# Shaping a Minibinder for a Bacteriovoracales Serine Aminopeptidase S33 Domain-Containing Protein

Our target has this sequence: MNWLLLRGLARDSRHWYEFPDYVKKMKGTNHVFAIDYLGVGSKNEEKSPLKISDYVEDMRSDWLKLKEENDGPWSVIGISMGGMMALDWCERHSDDFEHAVLLNTSTSDSGKIYHRMSLEAVTTFSKLAFNNNHREREEKALSLTVKMKELSDDLLDAYAAYFEERPLNRANFVRQLIAASHYRLPKKLKTDVLLLAGKQDKLANYKCSVEISKRLGAALELHEQAGHDLPLDDPEWIIKKIEEHYLDSK

Our starting design, a 66-residue minibinder, has this one: MTDTEYQLRAFRNVTLLLFRHPDRFASDDELHRFIDLFRDAPMDTKDRIAKMNDDELHEVAMEALA

Structure prediction before any mutation:
Amino acid sequence: MNWLLLRGLARDSRHWYEFPDYVKKMKGTNHVFAIDYLGVGSKNEEKSPLKISDYVEDMRSDWLKLKEENDGPWSVIGISMGGMMALDWCERHSDDFEHAVLLNTSTSDSGKIYHRMSLEAVTTFSKLAFNNNHREREEKALSLTVKMKELSDDLLDAYAAYFEERPLNRANFVRQLIAASHYRLPKKLKTDVLLLAGKQDKLANYKCSVEISKRLGAALELHEQAGHDLPLDDPEWIIKKIEEHYLDSK
Amino acid sequence: MTDTEYQLRAFRNVTLLLFRHPDRFASDDELHRFIDLFRDAPMDTKDRIAKMNDDELHEVAMEALA
């Protein structure tokens, strides 16, 4: 199995941090790839689209090149806005992935809007976008999303360096929010979906994942202690749930 | 209030307008143009935006896009 990792709002492939190493050690994994969407990371000078489908088409162009060099079945893991991208991708290109694992995701119609993104969260993200102390900005952002562990200096220094090297454009942040606010859940999917959510998530309330699970008939696992950055909070729990659901004996 | 605080409030007000009422804009091109107009707006315009509610800001946006 080859795994493609899709990051969420305002983050790029580097922000997966150590999680790709956990996926690489997972039973049956051949290769793991994390790619950037339009407006972040290696694409931070490009304009973010206003629709989730346009992010997917650009990333699919990159993925088709990876597929040419890496035969075998592919599966996708998407977090938050990256989960919306995984959903859209599986709906419109239903043969591309065998499995979709969605972490702390939502859609415009999969719960009350305050469960997806609170007014407090928008206000907080606005303050962070205007904080020029990059390390302090990342510490404040991560303290909202990481709930199970203290933030190490190595993590904070890495995240500060990621922003310094490839800054997020504020106009692109707004475009990403617009795209995420419009995305509606597909009525059905051919691709098998596993939903994983943290009950302490203040950005995408876990009840959004409960609603998606009911509407798609998809499997759901809830983490009692984790926040929005589930791959930082408990990467081993994610791997265990994927193995139990897809990779362990029939 | 500092210039940074006014800019933050203006950014927040635009973000909230677009998050709450994306359907008030006729097309993706109109949204892109408004986002770029706001980015390039002079500081005195951003100071005014910092004091607006959603309806006031939407009216100003429609006038600027006309």
């Amino acid at each position: 199995m080859n795994w493609l990792l899709l990051r969420g709002l305002a983050r790029d492939s580097r922000h997966w941090y150590e999680f790709p190493d956990y996926v690489k050690k997972m039973k049956g994994t051949n290769h793991v790839f994390a790619i950037d969407y339009l407006g972040v990371g290696s694409k931070n000078e490009e304009k973010s689209p206003l629709k989730i489908s346009d992010y997917v088409e650009d990333m699919r162009s990159d993925w088709l090149k990876l597929k040419e060099e890496n035969d075998g079945p592919w599966s996708v893991i998407g977090i938050s806005m990256g989960g919306m991208m995984a959903l859209d991708w599986c709906e419109r290109h239903s043969d591309d992935f065998e499995h979709a694992v969605l972490l702390n995701t939502s859609t415009s119609d999969s719960g009350k809007i305050y469960h997806r993104m609170s007014l407090e969260a928008v206000t907080t993200f606005s303050k962070l976008a205007f904080n020029n102390n990059h390390r302090e900005r990342e510490e404040k952002a991560l303290s909202l999303t990481v709930k199970m562990k203290e933030l190490s200096d190595d993590l904070l220094d890495a995240y500060a360096a990621y922003f310094e090297e490839r800054p997020l454009n504020r106009a692109n942040f707004v475009r990403q929010l617009i795209a995420a606010s419009h995305y509606r859940l597909p009525k059905k999917l051919k691709t098998d979906v596993l939903l994983l959510a943290g009950k302490q998530d203040k950005l995408a309330n876990y009840k959004c994942s409960v609603e998606i699970s009911k509407r798609l008939g998809a499997a759901l696992e809830l983490h009692e202690q984790a926040g929005h950055d589930l791959p930082l909070d408990d990467p081993e729990w994610i791997i265990k749930k994927i193995e139990e659901h897809y990779l362990d004996s029939k | 209030m500092t210039d940074t605080e006014y800019q933050l409030r203006a950014f927040r007000n635009v973000t909230l307008l677009l998050f709450r009422h994306p359907d008030r804009f006729a097309s993706d091109d109109e949204l892109h143009r408004f986002i770029d107009l706001f980015r390039d707006a002079p500081m005195d315009t951003k100071d005014r935006i910092a004091k607006m509610n959603d309806d006031e800001l939407h009216e100003v946006a429609m006038e600027a896009l006309a």

The target is a serine aminopeptidase S33 domain-containing protein from Bacteriovoracales, and the site is mostly helical. One stretch runs from Leu119 to Phe130 and another from Arg170 to His182, while a neighbouring loop carries Lys47, Leu50 and Lys51.

The binder lays its first helix across both stretches. Its second helix reaches the target's loop, where binder Asp28 pairs with target Lys51, and binder Asp36 with target Lys47 and nearby Arg175.

Every structure and binding effect we discuss is computed, and none is measured. Each trial modifies the best design so far, which we call the reference, and is judged against it.

## Trial 1: R12L/R20E

We begin with R12L/R20E in the binder's first helix, a pair predicted to be very harmful. In the reference, Arg12 rests against target Thr123 and Ser126, while Arg20 only grazes target Leu119. The variant has no reliable bound arrangement, so we have no new contacts to read. Removing both arginines and adding a glutamate shifts the helix's charge considerably, which may matter, but we cannot apportion the blame. We keep the starting design.

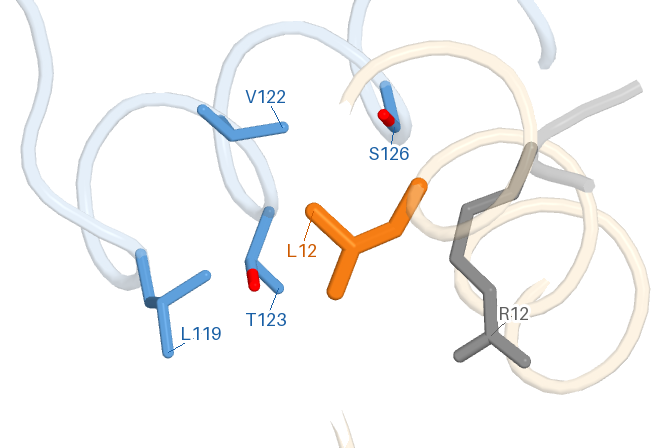
R12L is shown with the old side chain in gray, the new one in orange, and target Leu119, Val122, Thr123 and Ser126 in blue. Throughout, dashed lines are the polar contacts of just the one model drawn; the text goes by what most predictions agree on, which may be fewer bonds.

## Trial 2: F11M

On its own, F11M is predicted to be strongly harmful. Binder Phe11 sits between the target's helical stretches, touching Ser126 and Phe130 on one side and Arg170, Phe173 and Val174 on the other. With methionine, the binder cannot be placed with any certainty. In this design, the rigid ring may provide an anchor that a flexible chain does not. The reference stands.

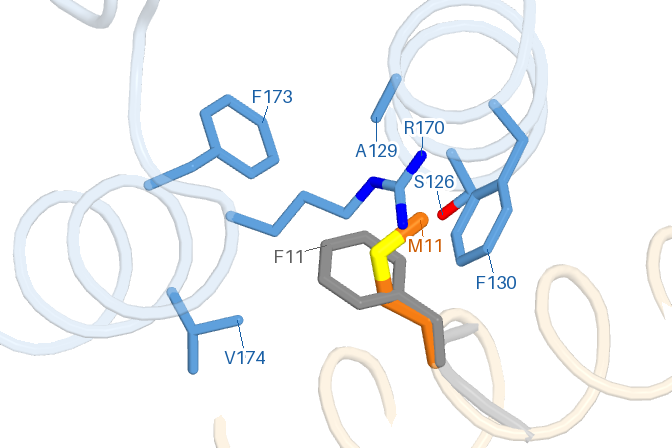
F11M, with the variant laid onto the earlier design's pose, appears among target Ser126, Phe130, Arg170, Phe173 and Val174.

## Trial 3: T15A

One helical turn along, T15A is predicted to be harmful. Binder Thr15 leans on target Val122, and the alanine variant has no dependable position on the target. Alanine lacks threonine's branching methyl and hydroxyl, so it plausibly leaves a gap. Threonine stays.

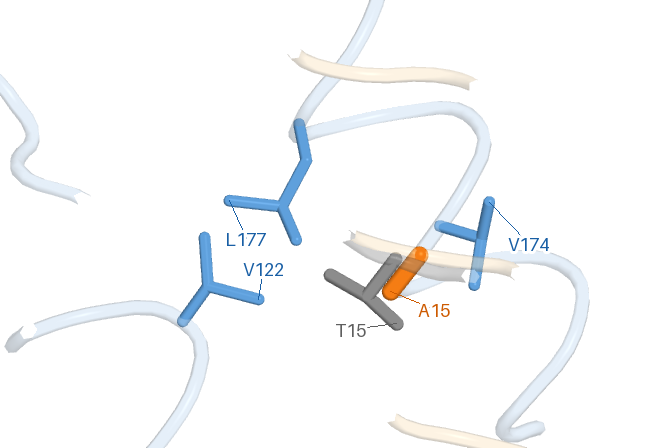
T15A is shown beside target Val122, Val174 and Leu177.

## Trial 4: R12S/R20P

Returning to the binder's arginines, we find R12S/R20P predicted to be severely harmful. Again no trustworthy complex emerges. Serine may be too short to reproduce Arg12's contact with target Thr123 and Ser126, and proline, which lacks a backbone amide hydrogen, may disturb the end of the first helix. Either could contribute, and neither is kept.

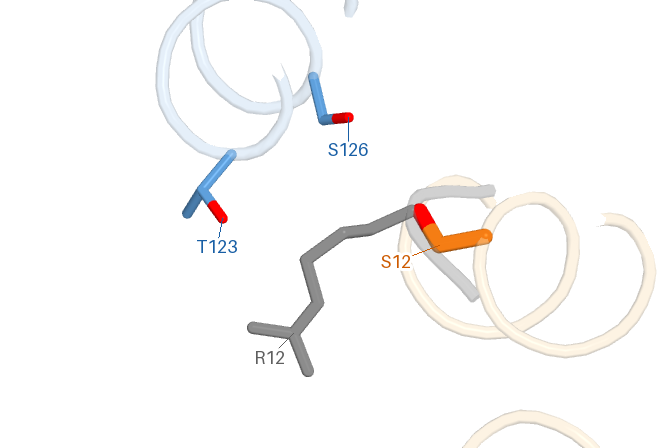
R12S, with the variant superimposed on the earlier design's pose, is seen near target Thr123 and Ser126.

## Trial 5: L8V

The substitution L8V is predicted to be helpful. Early in the first helix, valine meets the same target residues as leucine: Ser126, Lys127 and Phe130. The shorter hydrophobic side chain may fit more comfortably, although the contacts alone do not explain the gain. The Val8 design becomes our reference.

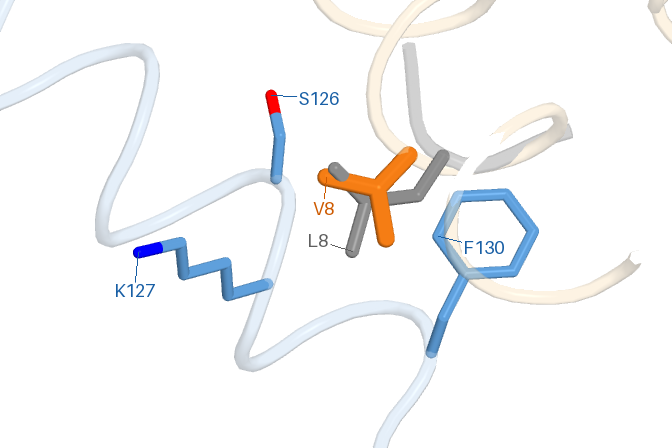
L8V is shown against target Ser126, Lys127 and Phe130.

## Trial 6: D36Q

In the second helix, D36Q is predicted to be harmful. Binder Asp36 forms salt bridges with target Lys47 and Arg175, whereas glutamine makes no lasting contact with the target. A neutral amide can hydrogen bond, but this positive patch appears to prefer a countercharge. We retain aspartate.

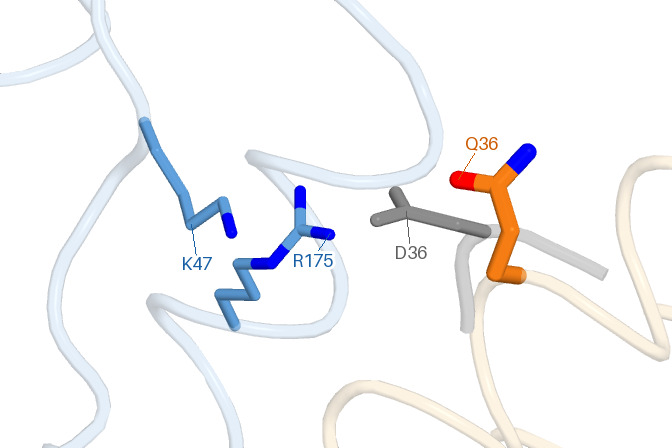
D36Q is shown with target Lys47 and Arg175.

## Trial 7: L18I

Next comes L18I, which is predicted to be harmful. Near the end of the first helix, both isomers touch target Ile178, so the contacts offer no explanation. Branching closer to the backbone might suit the local packing or the helix less well. Leucine remains.

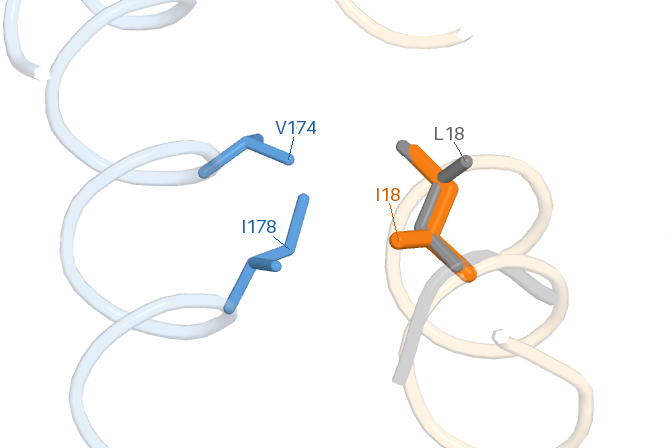
L18I appears next to target Val174 and Ile178.

## Trial 8: F19I

At the adjacent position, F19I is predicted to be very helpful. In the reference, binder Phe19 contacts target Met117 and Ser181. Isoleucine keeps Ser181, settles against target Leu177 and Ile178, and adds a backbone hydrogen bond with target His182. A reasonable inference is that removing the bulky ring lets this end of the helix seat better on the target. We carry Ile19 forward.

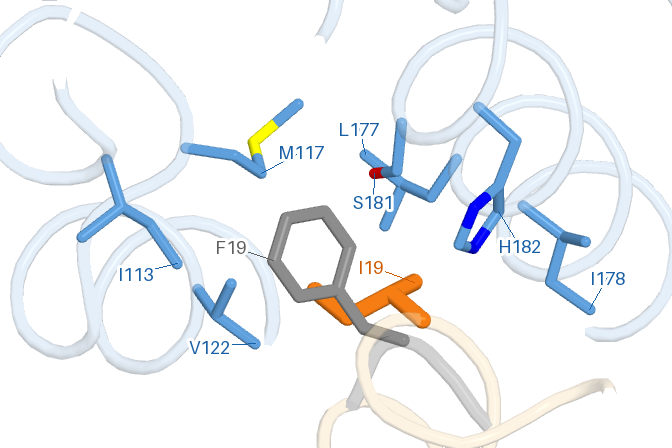
F19I is shown among target Met117, Leu177, Ile178, Ser181 and His182.

## Trial 9: F11M/R39F

Together, F11M/R39F is predicted to be helpful. Binder Met11 keeps most of phenylalanine's target partners, giving up Arg170 and gaining Ala129. In the second helix, Arg39 merely brushes target Ala171, whereas Phe39 lies against target Arg170, Ala171 and Val174. Elsewhere, binder Ile19 loses touch with target Leu177.

Recall that F11M alone is predicted to be strongly harmful in the starting design. Perhaps the new ring covers surface that methionine vacates. But Val8 and Ile19 are now present too, so we cannot credit either substitution separately. Both enter the reference.

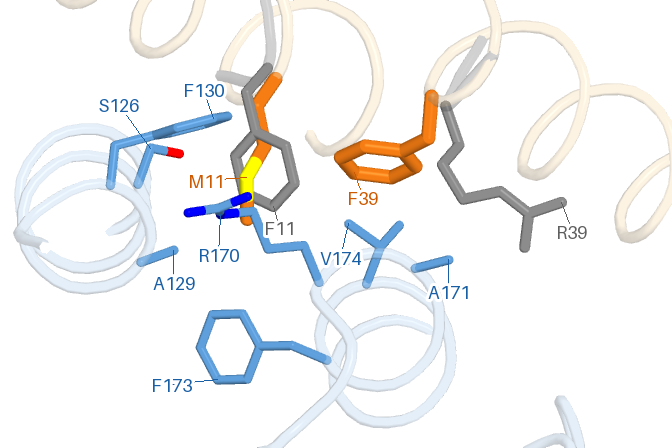
F11M and R39F are shown with target Ala129, Phe130, Arg170, Ala171, Phe173 and Val174.

## Trial 10: R12L

Now R12L comes alone and is predicted to be harmless, with no clear gain. Binder Arg12 here touches target Leu119, Val122 and Thr123, while leucine touches Ser126 instead. Binder Thr15 shifts from target Val122 to Val174, binder Leu16 also loses Val122, and binder Met11 loses target Ala129. This interface apparently tolerates some rearrangement, so the first trial's result may reflect R20E or the earlier background. The reference keeps arginine.

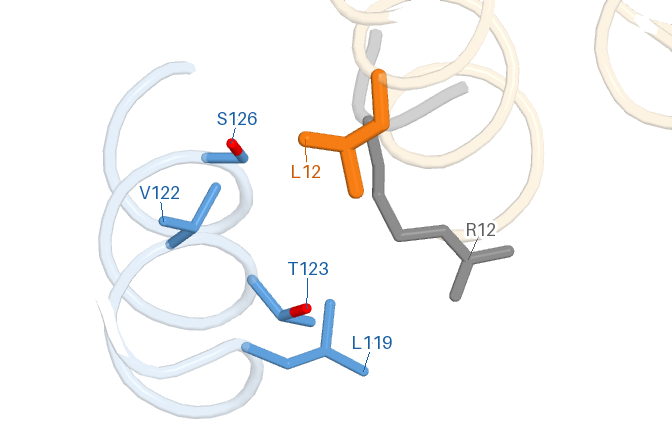
R12L is shown facing target Leu119, Val122, Thr123 and Ser126.

## Trial 11: V8E

Introducing a charge with V8E is predicted to be harmless, leaving the design about level. Glutamate retains valine's contacts with target Lys127 and Phe130 but loses Ser126, which gains a backbone hydrogen bond with binder Arg12. No salt bridge to Lys127 appears, so glutamate's hydrocarbon stem may simply stand in for valine. We stay with Val8.

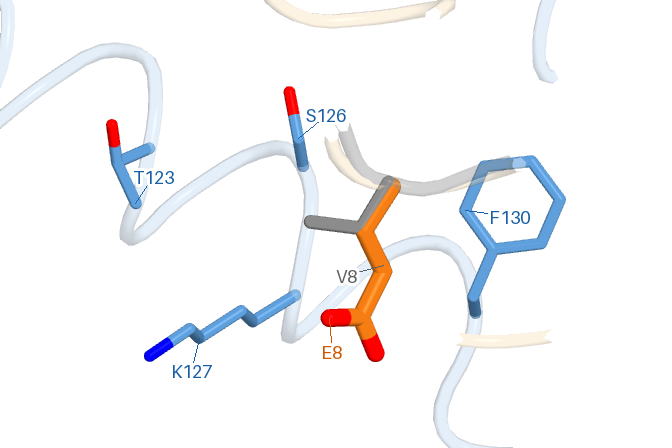
V8E appears beside target Thr123, Ser126, Lys127 and Phe130.

## Trial 12: L16I

The isomer swap L16I is predicted to be essentially neutral. Binder Leu16 touches target Leu119 and Val122, and isoleucine keeps only Leu119. Reaching Val122 from this position therefore seems dispensable. The reference is unchanged.

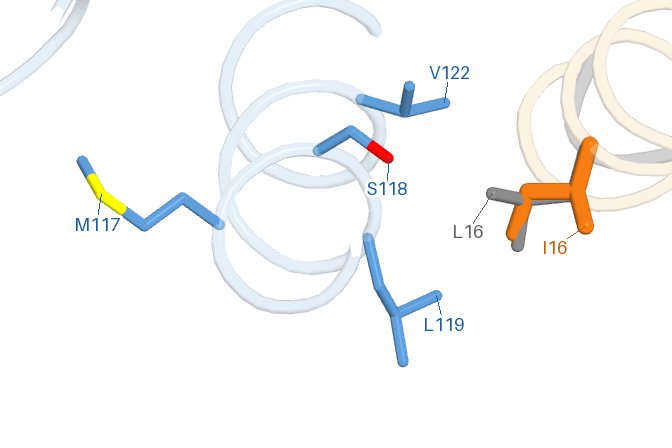
L16I is shown near target Met117, Ser118, Leu119 and Val122.

## Trial 13: V8L/F39E

The combination V8L/F39E is predicted to be very harmful. Binder Leu8 has the same target partners as valine, but Glu39 holds only target Ala171, losing Arg170 and Val174. Binder Met11 loses target Ala129 and binder Arg12 loses target Val122 and Thr123, although binder Thr4 picks up target Phe130. Replacing a well-packed ring with a carboxylate is a likely cost, yet V8L also reverses an earlier gain, so both may contribute. We keep neither.

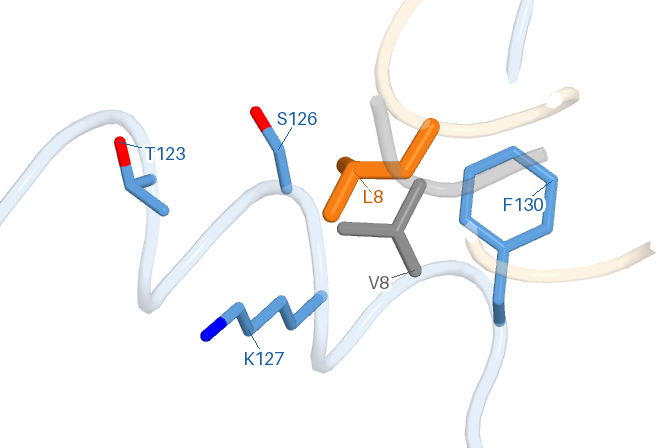
V8L is shown with target Thr123, Ser126, Lys127 and Phe130.

## Trial 14: H32D/F39L

Within the second helix, H32D/F39L is predicted to be strongly harmful. Binder His32 rests on target Lys47 and Leu50 and hydrogen bonds with Arg175. Aspartate forms salt bridges with Lys47 and Arg175 but leaves Leu50. Binder Leu39 meets the same target residues as phenylalanine, though with a smaller surface. The new charge pairs apparently fail to offset what is lost at one or both positions. His32 and Phe39 remain.

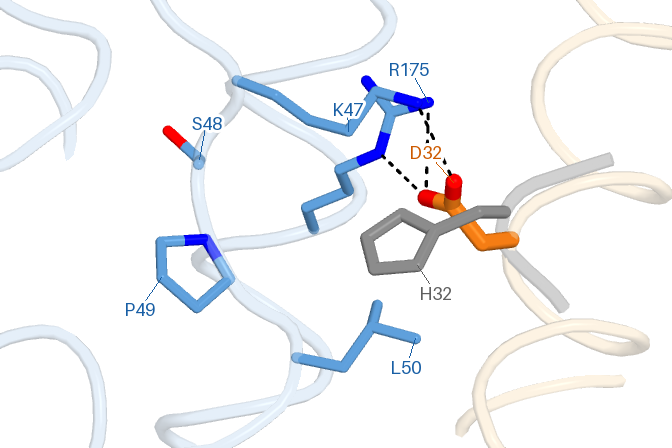
H32D is shown beside target Lys47, Ser48, Pro49, Leu50 and Arg175.

## Trial 15: M11W/I19Y

Placing large aromatics in the first helix, M11W/I19Y is predicted to be severely harmful. Binder Trp11 exchanges target Ala129 for Phe125 and keeps methionine's other partners. Binder Tyr19 retains target Ser181 and reaches His115, but gives up Met117, Ile178 and the backbone hydrogen bond with His182. Binder Leu16 also loses target Leu119. This fits the idea that a ring at position 19 seats poorly, though tryptophan may share the blame. The reference holds.

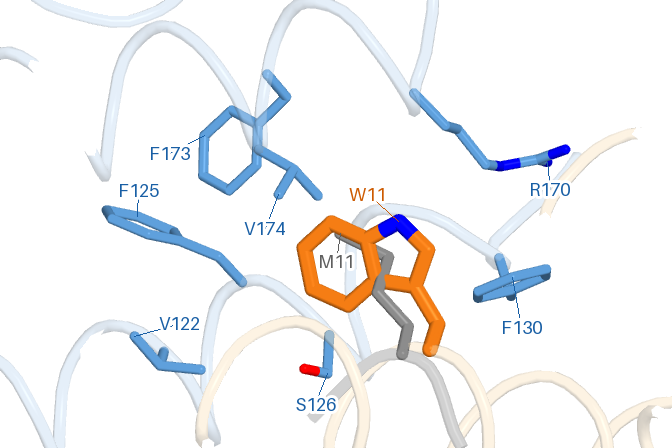
M11W appears among target Phe125, Ser126, Phe130, Phe173 and Val174.

## Trial 16: L31I/A64M

The pair L31I/A64M is predicted to be helpful. In the second helix, Ile31 touches target Leu50 just as leucine does. Position 64, in the binder's fourth helix, has no persistent target contact as either alanine or methionine. The contacts neither explain the gain nor tell us which substitution provides it. Both are carried forward.

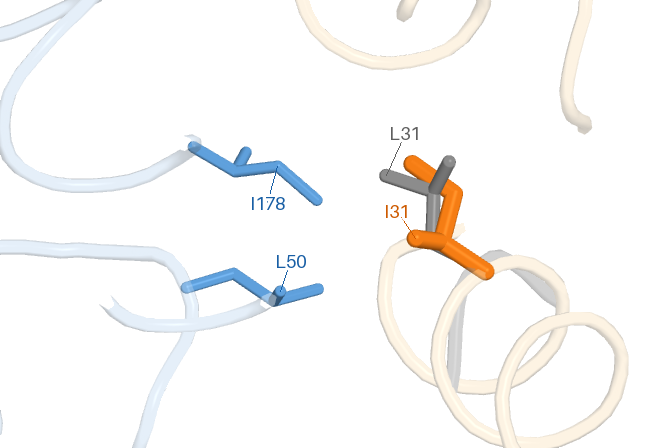
L31I is shown near target Leu50 and Ile178.

## Trial 17: L18R/D36A

Changing both interface helices, L18R/D36A is predicted to be very harmful. Binder Leu18 covers target Ile178 and binder Asp36 pairs with target Lys47 and Arg175, but the variant has no credible placement. It puts a charge at a hydrophobic contact and removes one from a charged contact, and either mismatch could be costly. Neither substitution is adopted.

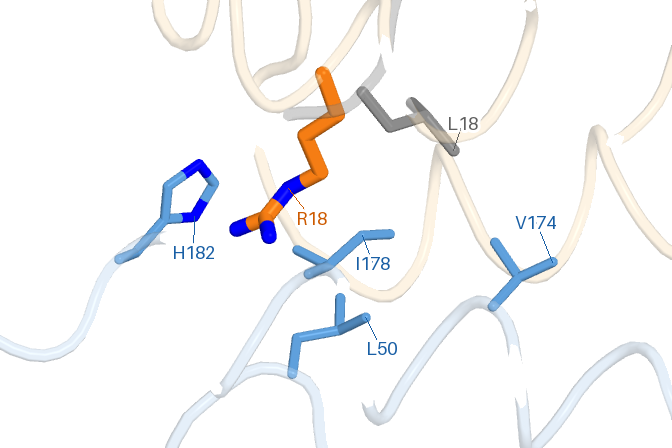
L18R, with the variant overlaid on the earlier design's pose, is shown with target Leu50, Val174, Ile178 and His182.

## The resulting design

The best design overall comes from trial 16 and carries L8V/F11M/F19I/L31I/R39F/A64M. It is predicted to be far better than the start, with a well-defined modelled interface.

Here is its sequence: MTDTEYQVRAMRNVTLLLIRHPDRFASDDEIHRFIDLFFDAPMDTKDRIAKMNDDELHEVAMEMLA

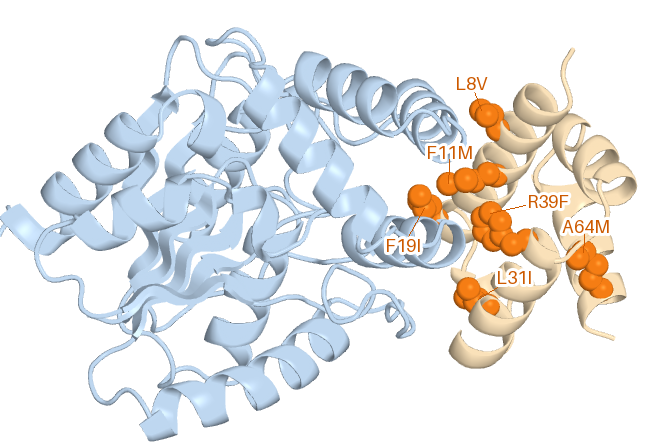
The final complex shows the target in pale blue and the binder in pale orange, with side chains that differ from the start as orange spheres.

## What this target wants from a binder

Along the binder's first helix, the predictions favor a largely hydrophobic face of moderately sized side chains. The clearest gain is isoleucine at 19, against target Ile178 and Ser181. Leucine is preferred to isoleucine at 18, threonine to alanine at 15, and valine to leucine at 8. Position 11 favors a hydrophobic residue reaching target Phe130 and Phe173: phenylalanine in the starting context, or methionine alongside binder Val8, Ile19 and Phe39. In that later context, glutamate at 8, leucine at 12 and isoleucine at 16 are each tolerated.

Along the second helix, the predictions favor aspartate at 36, facing target Lys47 and Arg175. Paired substitutions give less direct support for histidine at 32 and isoleucine at 31 beside target Leu50, and for phenylalanine at 39 over target Arg170, Ala171 and Val174.

They argue against aromatic rings at 19 and losing the charge at 36 and, more tentatively, against charged residues at 18 or 39. Above all, they favor a close hydrophobic fit that preserves the existing salt bridges, with each substitution judged in the company of its neighbours.